# Recognition of a Streptomyces STAS domain by a nanobody

The target is a STAS domain-containing protein from Streptomyces, and the sequence used here may be one domain of it.

Target sequence: MNIVTVIDGTSAHITPYGDIDFDTLPPLRAAADALPAHVTALVWDLNHTAFMDTAGLHLLFAPRPPGGPNRRTTVTGLCSQPLRLLFLAADLHPAVFDLTRLFPDTPPTGLQQTAPEGP

The site spans helices, strands and loops. It includes the target's hydrophobic Leu78, Leu83, Phe87, Leu99, Leu102 and Phe103, along with polar Thr76 and acidic Asp91 and Asp105.

Starting nanobody: QVQLQESGGGLVQAGGSLRLSCAASGNTDFIYNMGWYRQAPGKERELVASITSRRRANYADSVKGRFTISRDNAKNTVYLQMNSLKPEDTAVYYCAALKVGPGPGYNGRYEFTRYWGQGTQVTVSS

A model of the two together, with the target as the first chain:
Amino acid sequence: MNIVTVIDGTSAHITPYGDIDFDTLPPLRAAADALPAHVTALVWDLNHTAFMDTAGLHLLFAPRPPGGPNRRTTVTGLCSQPLRLLFLAADLHPAVFDLTRLFPDTPPTGLQQTAPEGP
Amino acid sequence: QVQLQESGGGLVQAGGSLRLSCAASGNTDFIYNMGWYRQAPGKERELVASITSRRRANYADSVKGRFTISRDNAKNTVYLQMNSLKPEDTAVYYCAALKVGPGPGYNGRYEFTRYWGQGTQVTVSS
């Protein structure tokens, strides 16, 4: 499986090219585990993933390893099958598969709409 | 697109109760869930409670058994009933909604967008 990693400051984007399943999970986990300790934000870019099974749930909702860096994991580029799987998982086990954890958790500043990051 | 208006905050003594409301307006189609976050001074924001469109609720461990989230579909409103309040519950409480829609270019991909209310202060005195 082809996996592209781009690191910019404290943020990393990992883009798998292909399906996420039990065969592709180990190299994907290894790519995330290889990130430098200063990376605090990981984005899974699934724009080239048309299918994932429950291995995708393990990838996106993996617990932080003991002693590992505190890192926020988010996802983008979901097509309909991975999106449906996420909805199903969250509907069955909402405490385990909390979809709100998969998106940036930026505190509002009281004036926060979209302006602070403007052009 | 989506506007969220919180109400119901205020000052209450420890052991007391408050009920927060969050009314959604604008383009409310495809809101996957709504929920409440809180942020105390000097602390990071934390999830308090969320409820899906199918009314499946999730709670932070620190509020289980004391707080109850519910929704009124006719009013596009979610509520947070907060009982047995403690000084540690003092924070600004933010309503949040998670909406899904097609991504740029309509390439068969979907993006989640999170919308925030302006926040309502809850202060629990000892």

All structures and binding outcomes described here come from computation, not from measurement. Residues are numbered sequentially along each chain, without an antibody numbering scheme. Each variant is made from, and compared with, the leading design at that point, called the template. The first template is the starting nanobody, which has no well-defined position on the target.

## Variant 1: Tyr32→Trp, Leu98→Ile, Phe112→Ser

Combining Tyr32→Trp in CDR1 with Leu98→Ile and Phe112→Ser in CDR3 reduces predicted binding. Serine gives up a large nonpolar surface, but neither design can be placed reliably, so no contacts explain the result. The template is kept.

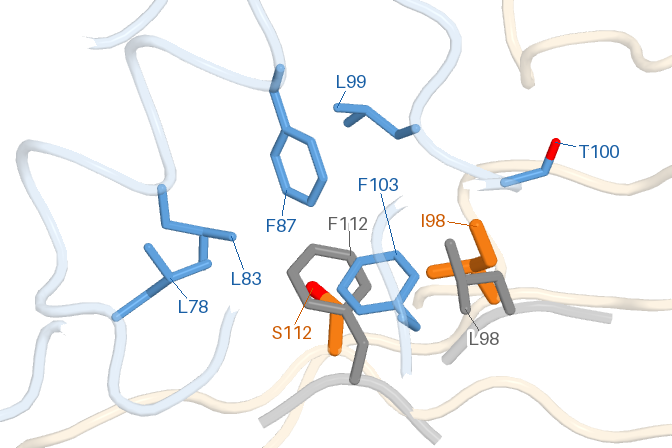
Binder mutations Phe112→Ser and Leu98→Ile, with old side chains in gray, new ones in orange and target residues, including Leu83, Phe87 and Phe103, in blue. Only one of the repeated predictions is pictured each time, with dashes for its possible hydrogen bonds; the text follows the consensus of the predictions, so the two can differ.

## Variant 2: Gly108→Tyr, Phe112→Gln

The CDR3 pair Gly108→Tyr and Phe112→Gln also reduces predicted binding and is dropped. Again a polar residue replaces the binder's Phe112, hinting that this position prefers a hydrophobic one, although the binding geometry remains too uncertain to say.

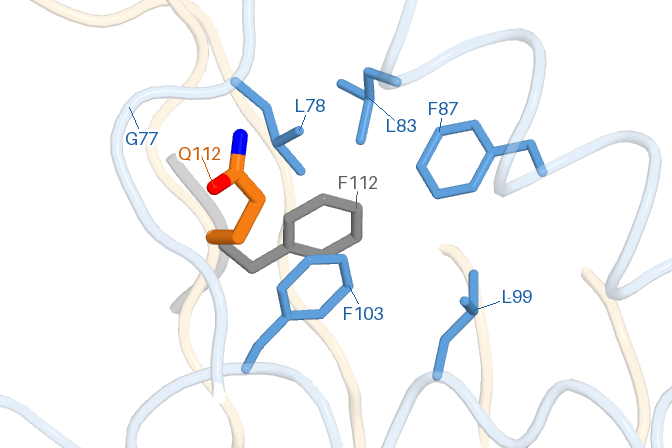
Binder mutation Phe112→Gln with target Leu78, Leu83, Phe87 and Phe103.

## Variant 3: Tyr32→Arg, Thr113→Tyr

With Tyr32→Arg in CDR1 and Thr113→Tyr in CDR3, predicted binding is improved, and a defined complex emerges. The binder's Arg32 forms a salt bridge with target Asp91, lies against Phe87 and hydrogen-bonds to that residue's backbone. Arginine's long stem and charged tip suit a surface where an aromatic ring adjoins an acid.

The binder's Tyr113 makes no consistent contact. Arg32 thus offers the more visible explanation, but the two effects cannot be separated. Both mutations enter the template.

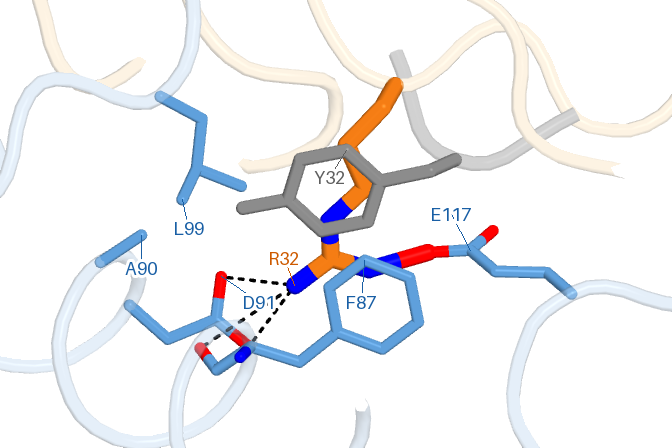
Binder mutation Tyr32→Arg with target Phe87, Ala90 and Asp91.

## Variant 4: Arg109→Tyr, Tyr113→His

Arg109→Tyr and Tyr113→His, both in CDR3, sharply reduce predicted binding. In the template, Arg109 hydrogen-bonds to the backbone of target Asn47 and rests along Asn47, Gly77, Leu78 and Cys79. A rigid ring may follow these loops less well than flexible arginine, but the variant has no dependable placement to examine. Neither mutation is kept.

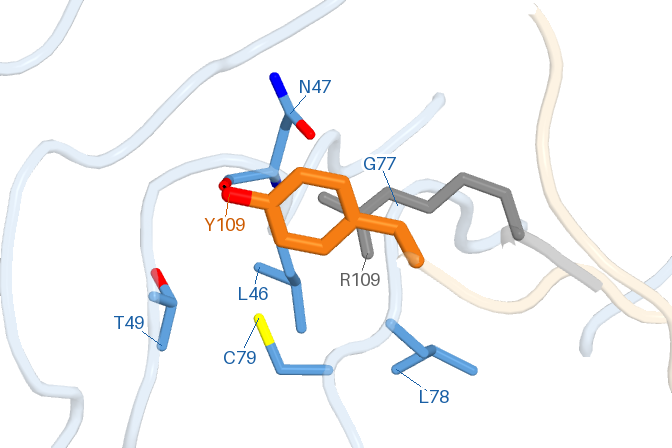
Binder mutation Arg109→Tyr with target Asn47, Gly77, Leu78 and Cys79.

## Variant 5: Gly108→Val, Phe112→Arg

After Gly108→Val and Phe112→Arg, predicted binding is greatly reduced, and the defined complex is lost. The template's Phe112 sits among target Leu78, Leu83, Phe87, Leu99 and Phe103, where burying a charge is probably costly. Its Gly108 only grazes target residues 78 to 80, though valine could restrict the loop's shape. The template stands.

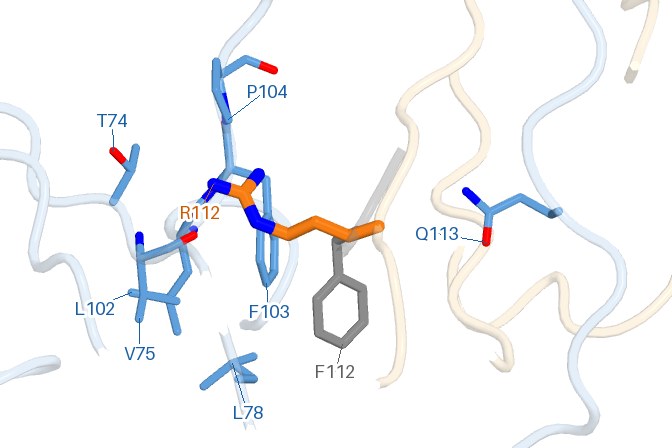
Binder mutation Phe112→Arg, overlaid on the template's pose, with target Val75, Leu78, Leu102 and Phe103.

## Variant 6: Gly108→Arg, Arg109→Leu, Tyr110→Phe

The adjacent CDR3 mutations Gly108→Arg, Arg109→Leu and Tyr110→Phe reduce predicted binding and are discarded. The template's Tyr110 shares a main-chain hydrogen bond with target Leu78 and touches Ser80 and Leu83, roles that phenylalanine should be able to fill. Losing glycine's flexibility or Arg109's polar tip seems likelier to matter, but the variant's position is unresolved.

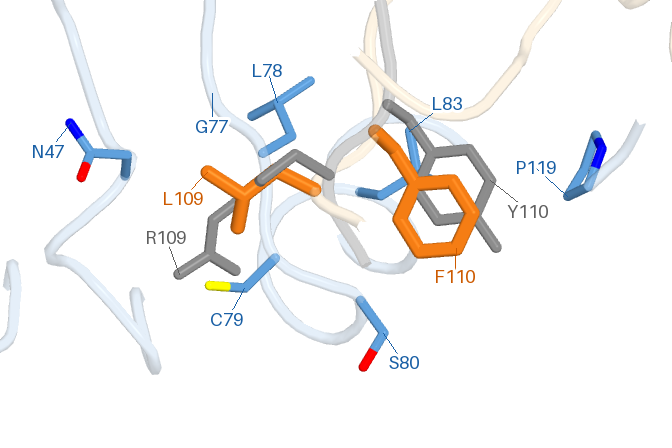
Binder mutations Tyr110→Phe and Arg109→Leu with target Asn47, Leu78, Ser80 and Leu83.

## Variant 7: Tyr110→Phe, Glu111→Asp

Tyr110→Phe with Glu111→Asp leaves predicted binding essentially unchanged. The binder's Phe110 keeps the main-chain bond to target Leu78 and the contact with Leu83, suggesting that the hydroxyl is dispensable. Its Asp111, like glutamate, hydrogen-bonds to target Thr76 and the Gly77 backbone. New contacts elsewhere with the target's C-terminal tail bring no net gain, and the template is retained.

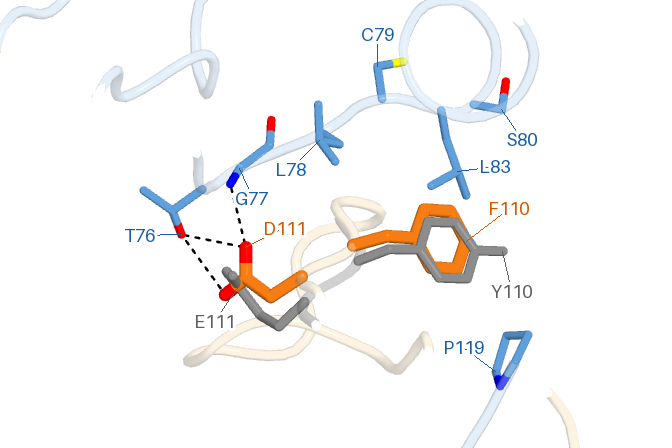
Binder mutations Tyr110→Phe and Glu111→Asp with target Thr76, Gly77, Leu78 and Leu83.

## Variant 8: Tyr110→Asp, Tyr113→Asn

Tyr110→Asp and Tyr113→Asn bring a large reduction in predicted binding, with no credible placement, and are rejected. Aspartate removes the ring that meets target Ser80 and Leu83 and would put a charge beside nonpolar surface, a plausible cause. The binder's Tyr113 has no persistent contact to lose, though it could matter indirectly.

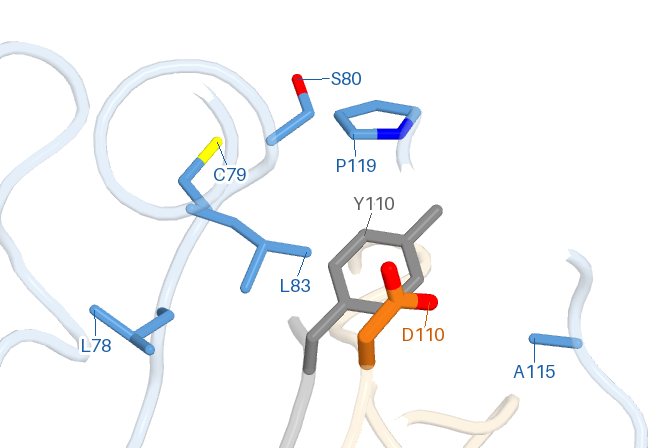
Binder mutation Tyr110→Asp, overlaid on the template's pose, with target Leu78, Ser80 and Leu83.

## Variant 9: Asn33→Ile, Tyr115→Trp

Asn33→Ile in CDR1 and Tyr115→Trp in CDR3 greatly improve predicted binding. Where the binder's Asn33 meets only target Thr100, isoleucine also reaches Leu99. Where its Tyr115 skims target Gln113, tryptophan lies against Gln113 and Ala115 and hydrogen-bonds to the Gln113 backbone. Added nonpolar contact at either position may account for the gain.

Elsewhere, the binder's Arg109 gains bonds to the backbone of target Leu46 and Thr49. Its Arg32 loses both the salt bridge and the hydrogen bond, so these appear inessential here. Both mutations are carried forward.

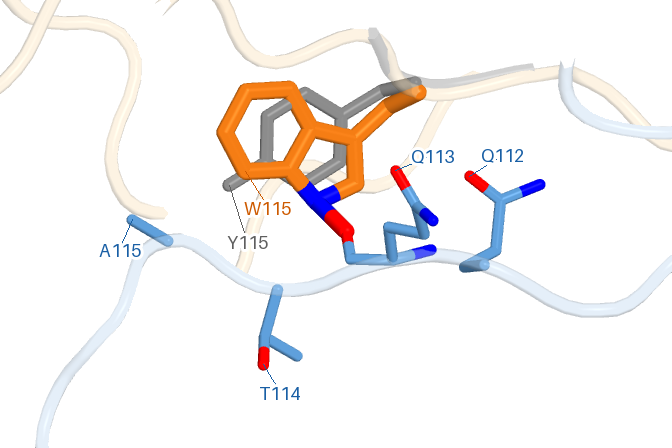
Binder mutation Tyr115→Trp, with the old binder overlaid on the new pose, beside target Gln113 and Ala115.

## Variant 10: Asp29→Phe, Tyr110→Phe, Phe112→Leu

When Asp29→Phe in CDR1 joins Tyr110→Phe and Phe112→Leu, predicted binding is improved. The binder's Leu112 keeps target Leu78, Leu102 and Phe103 as neighbours while giving up Val75 and Leu83. Its Phe110 preserves tyrosine's contacts, and position 29 has no lasting partner before or after.

The nanobody settles differently: its Ile33 reaches target Phe87, and its Arg114 forms a salt bridge with target Asp105 while nearing the like-charged Arg72. Its Arg109 loses the newly gained backbone bonds. The smaller leucine may permit this adjustment, although no variant isolates it. All three mutations join the template.

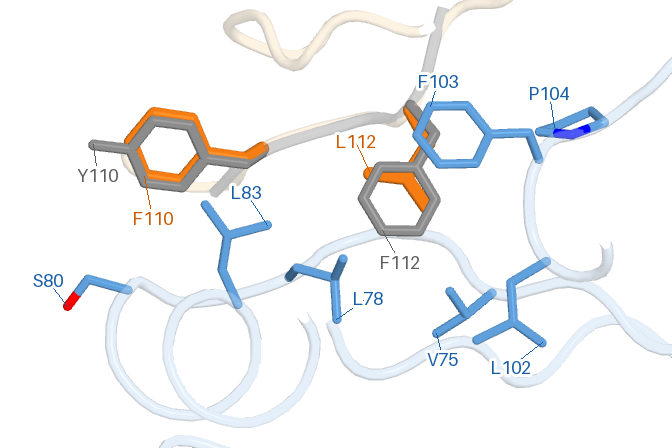
Binder mutations Phe112→Leu and Tyr110→Phe with target Leu78, Leu83, Leu102 and Phe103.

## Variant 11: Arg56→Ala, Ala57→Thr

In CDR2, Arg56→Ala and Ala57→Thr reduce predicted binding. The binder's Ala56 still touches target Asp91 and Pro94 but lacks arginine's hydrogen bonds to the Asp91 and Leu92 backbone, a likely cost. Position 57 only brushes target Pro94 in either form. The nanobody also moves, and the mutations are not kept.

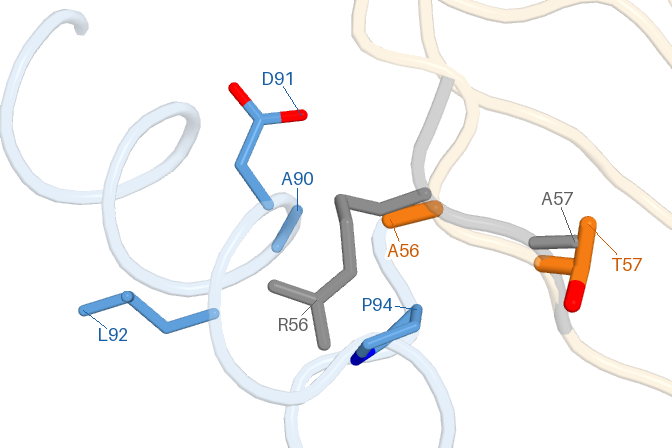
Binder mutations Arg56→Ala and Ala57→Thr with target Asp91, Leu92 and Pro94.

## Variant 12: Arg56→Thr, Val100→Leu, Arg114→Lys

With Arg56→Thr and the CDR3 mutations Val100→Leu and Arg114→Lys, predicted binding is strongly reduced. In the repositioned binder, Thr56 lacks the same backbone bonds, and Leu100 keeps target Leu83 but loses Phe87. Lys114 retains the salt bridge to target Asp105 yet neither touches nor bonds to Phe103, suggesting that charge alone does not replace arginine. The template stays.

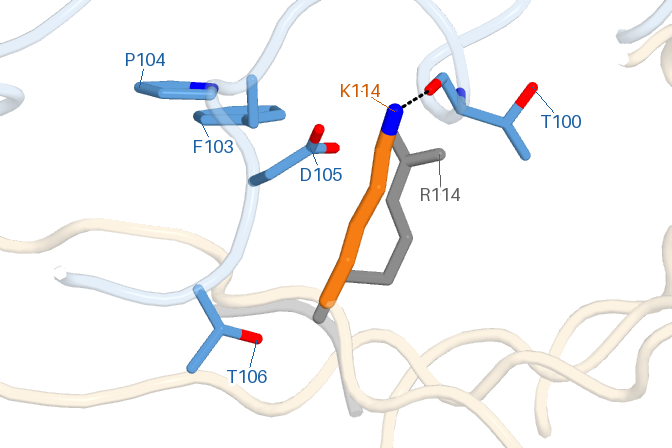
Binder mutation Arg114→Lys with target Thr100, Phe103 and Asp105.

## Variant 13: Thr52→Arg, Asn58→Val, Arg109→Tyr

Thr52→Arg and Asn58→Val in CDR2, together with Arg109→Tyr, greatly reduce predicted binding and are set aside. Binder position 52 trades a hydrogen bond to target Asp91 for a salt bridge and contact with Phe87. Val58 loses target Ala95, while Tyr109 reproduces arginine's contacts.

As the nanobody moves, its Ile33 leaves target Phe87 and its Arg56 loses the bond to Leu92. These modest changes do not fully explain so large a loss.

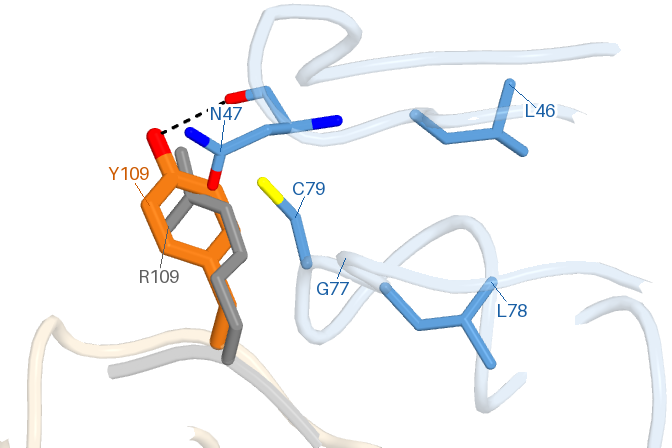
Binder mutation Arg109→Tyr with target Leu46, Asn47, Gly77 and Cys79.

## Variant 14: Ile33→Glu, Glu111→Gly, Leu112→Phe

Ile33→Glu, Glu111→Gly and Leu112→Phe severely reduce predicted binding, leaving no well-defined complex. Glutamate brings charge where the template's Ile33 meets target Phe87, Leu99 and Thr100, and glycine removes the side chain beside target Thr76. Since earlier templates accommodate Phe112, the other two mutations are the stronger suspects. None is retained.

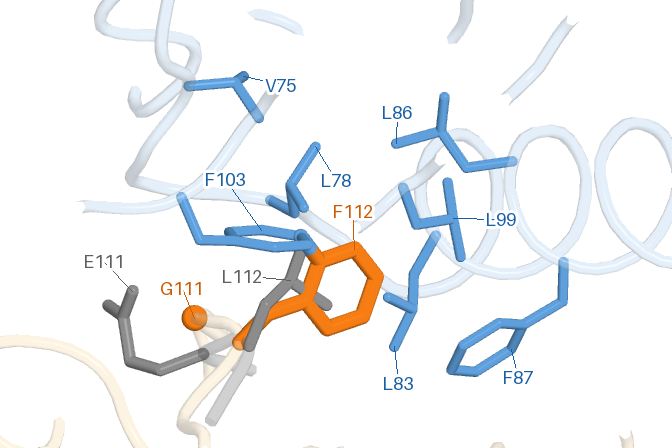
Binder mutations Leu112→Phe and Glu111→Gly with target Leu78, Leu83, Phe87 and Phe103.

## Variant 15: Leu98→Tyr, Leu112→Tyr

For Leu98→Tyr with Leu112→Tyr, predicted binding is again sharply reduced. The binder's Tyr98 keeps leucine's partners, target Thr100 and Phe103, while its Tyr112 exchanges target Leu102 for Leu83 and Phe87. The nanobody is displaced, and its Ile33 loses target Phe87 and Thr100. Extra bulk, or a hydroxyl in hydrophobic surroundings, may be responsible. The template remains.

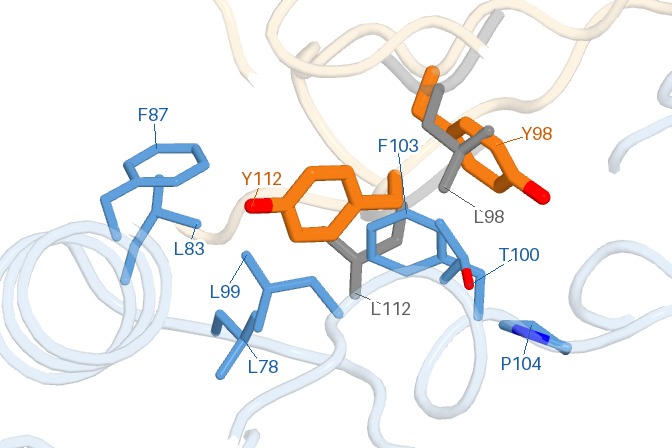
Binder mutations Leu112→Tyr and Leu98→Tyr with target Leu83, Phe87, Thr100 and Phe103.

## Variant 16: Ile33→Leu, Glu111→Asn

Ile33→Leu and Glu111→Asn reduce predicted binding and are not adopted. The binder's Asn111 maintains the hydrogen bonds to target Thr76 and Gly77, but its Leu33 touches only Thr100, losing Phe87 and Leu99. Isoleucine's branching may fit this surface better, although the lost charge at 111 could also contribute.

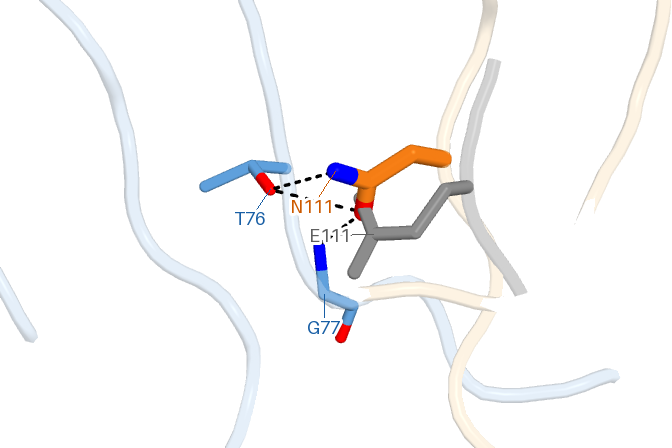
Binder mutation Glu111→Asn with target Thr76 and Gly77.

## Variant 17: Leu98→Tyr, Arg114→Gln

Pairing Leu98→Tyr with Arg114→Gln reduces predicted binding. The binder's Tyr98 again keeps its partners. Its Gln114 loses the salt bridge to target Asp105 and the backbone bonds to Thr100 and Phe103, bonding instead to Thr106 and the Pro104 backbone. In the altered orientation, binder framework residue Arg45 pairs with Asp105, apparently without making up the loss. The template is kept.

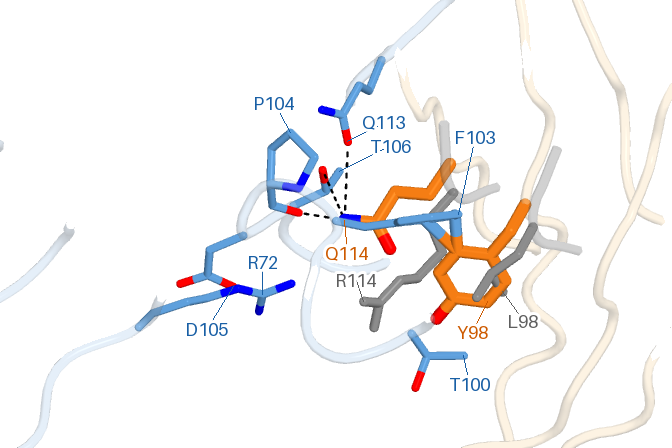
Binder mutations Arg114→Gln and Leu98→Tyr with target Thr100, Phe103, Pro104 and Asp105.

## The resulting nanobody

The best design is variant 10, which carries Asp29→Phe, Tyr32→Arg, Asn33→Ile, Tyr110→Phe, Phe112→Leu, Thr113→Tyr and Tyr115→Trp. Its predicted binding is greatly improved over the start, and its interface is modelled with confidence.

Final sequence: QVQLQESGGGLVQAGGSLRLSCAASGNTFFIRIMGWYRQAPGKERELVASITSRRRANYADSVKGRFTISRDNAKNTVYLQMNSLKPEDTAVYYCAALKVGPGPGYNGRFELYRWWGQGTQVTVSS

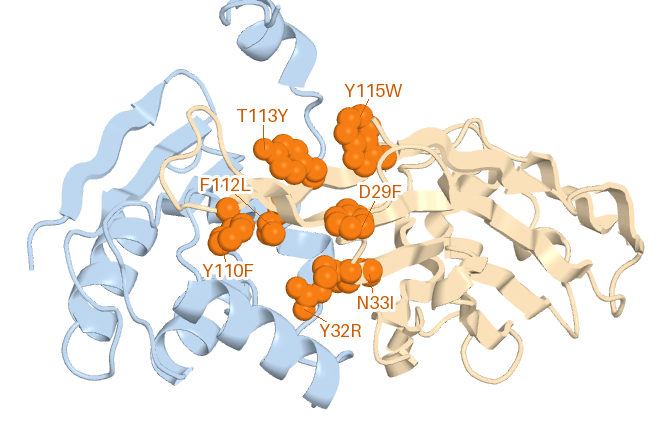
The whole final complex, with the target pale blue, the binder pale orange and side chains that differ from the start as orange spheres.

## What this target wants from a binder

Every variant combines mutations, so preferences at single positions are inferences. The predictions favor a hydrophobic core of binder Ile33, Leu98, Val100, Phe110 and Leu112, covering the target's leucines, Phe87 and Phe103. Shape appears to matter: isoleucine is preferred at 33, either phenylalanine or tyrosine serves at 110, and leucine suits 112, where phenylalanine is also workable.

Around this core, the predictions favor binder arginines at 56, 109 and 114, all bonding to target backbone, with Arg114 also pairing with target Asp105. An acidic residue at binder position 111 suits target Thr76, while binder Arg32, Thr52, Arg54 and Asn58 line the target stretch from Phe87 to Ala95. The binder's Phe29, Tyr113 and Trp115 arrive with improvements but have no clear role in the final interface.

The predictions disfavor charge at binder positions 33, 110 and 112, polar groups at 112, tyrosine at 98, and replacement of the backbone-binding arginines, even where the substitute preserves the charge or the contacts.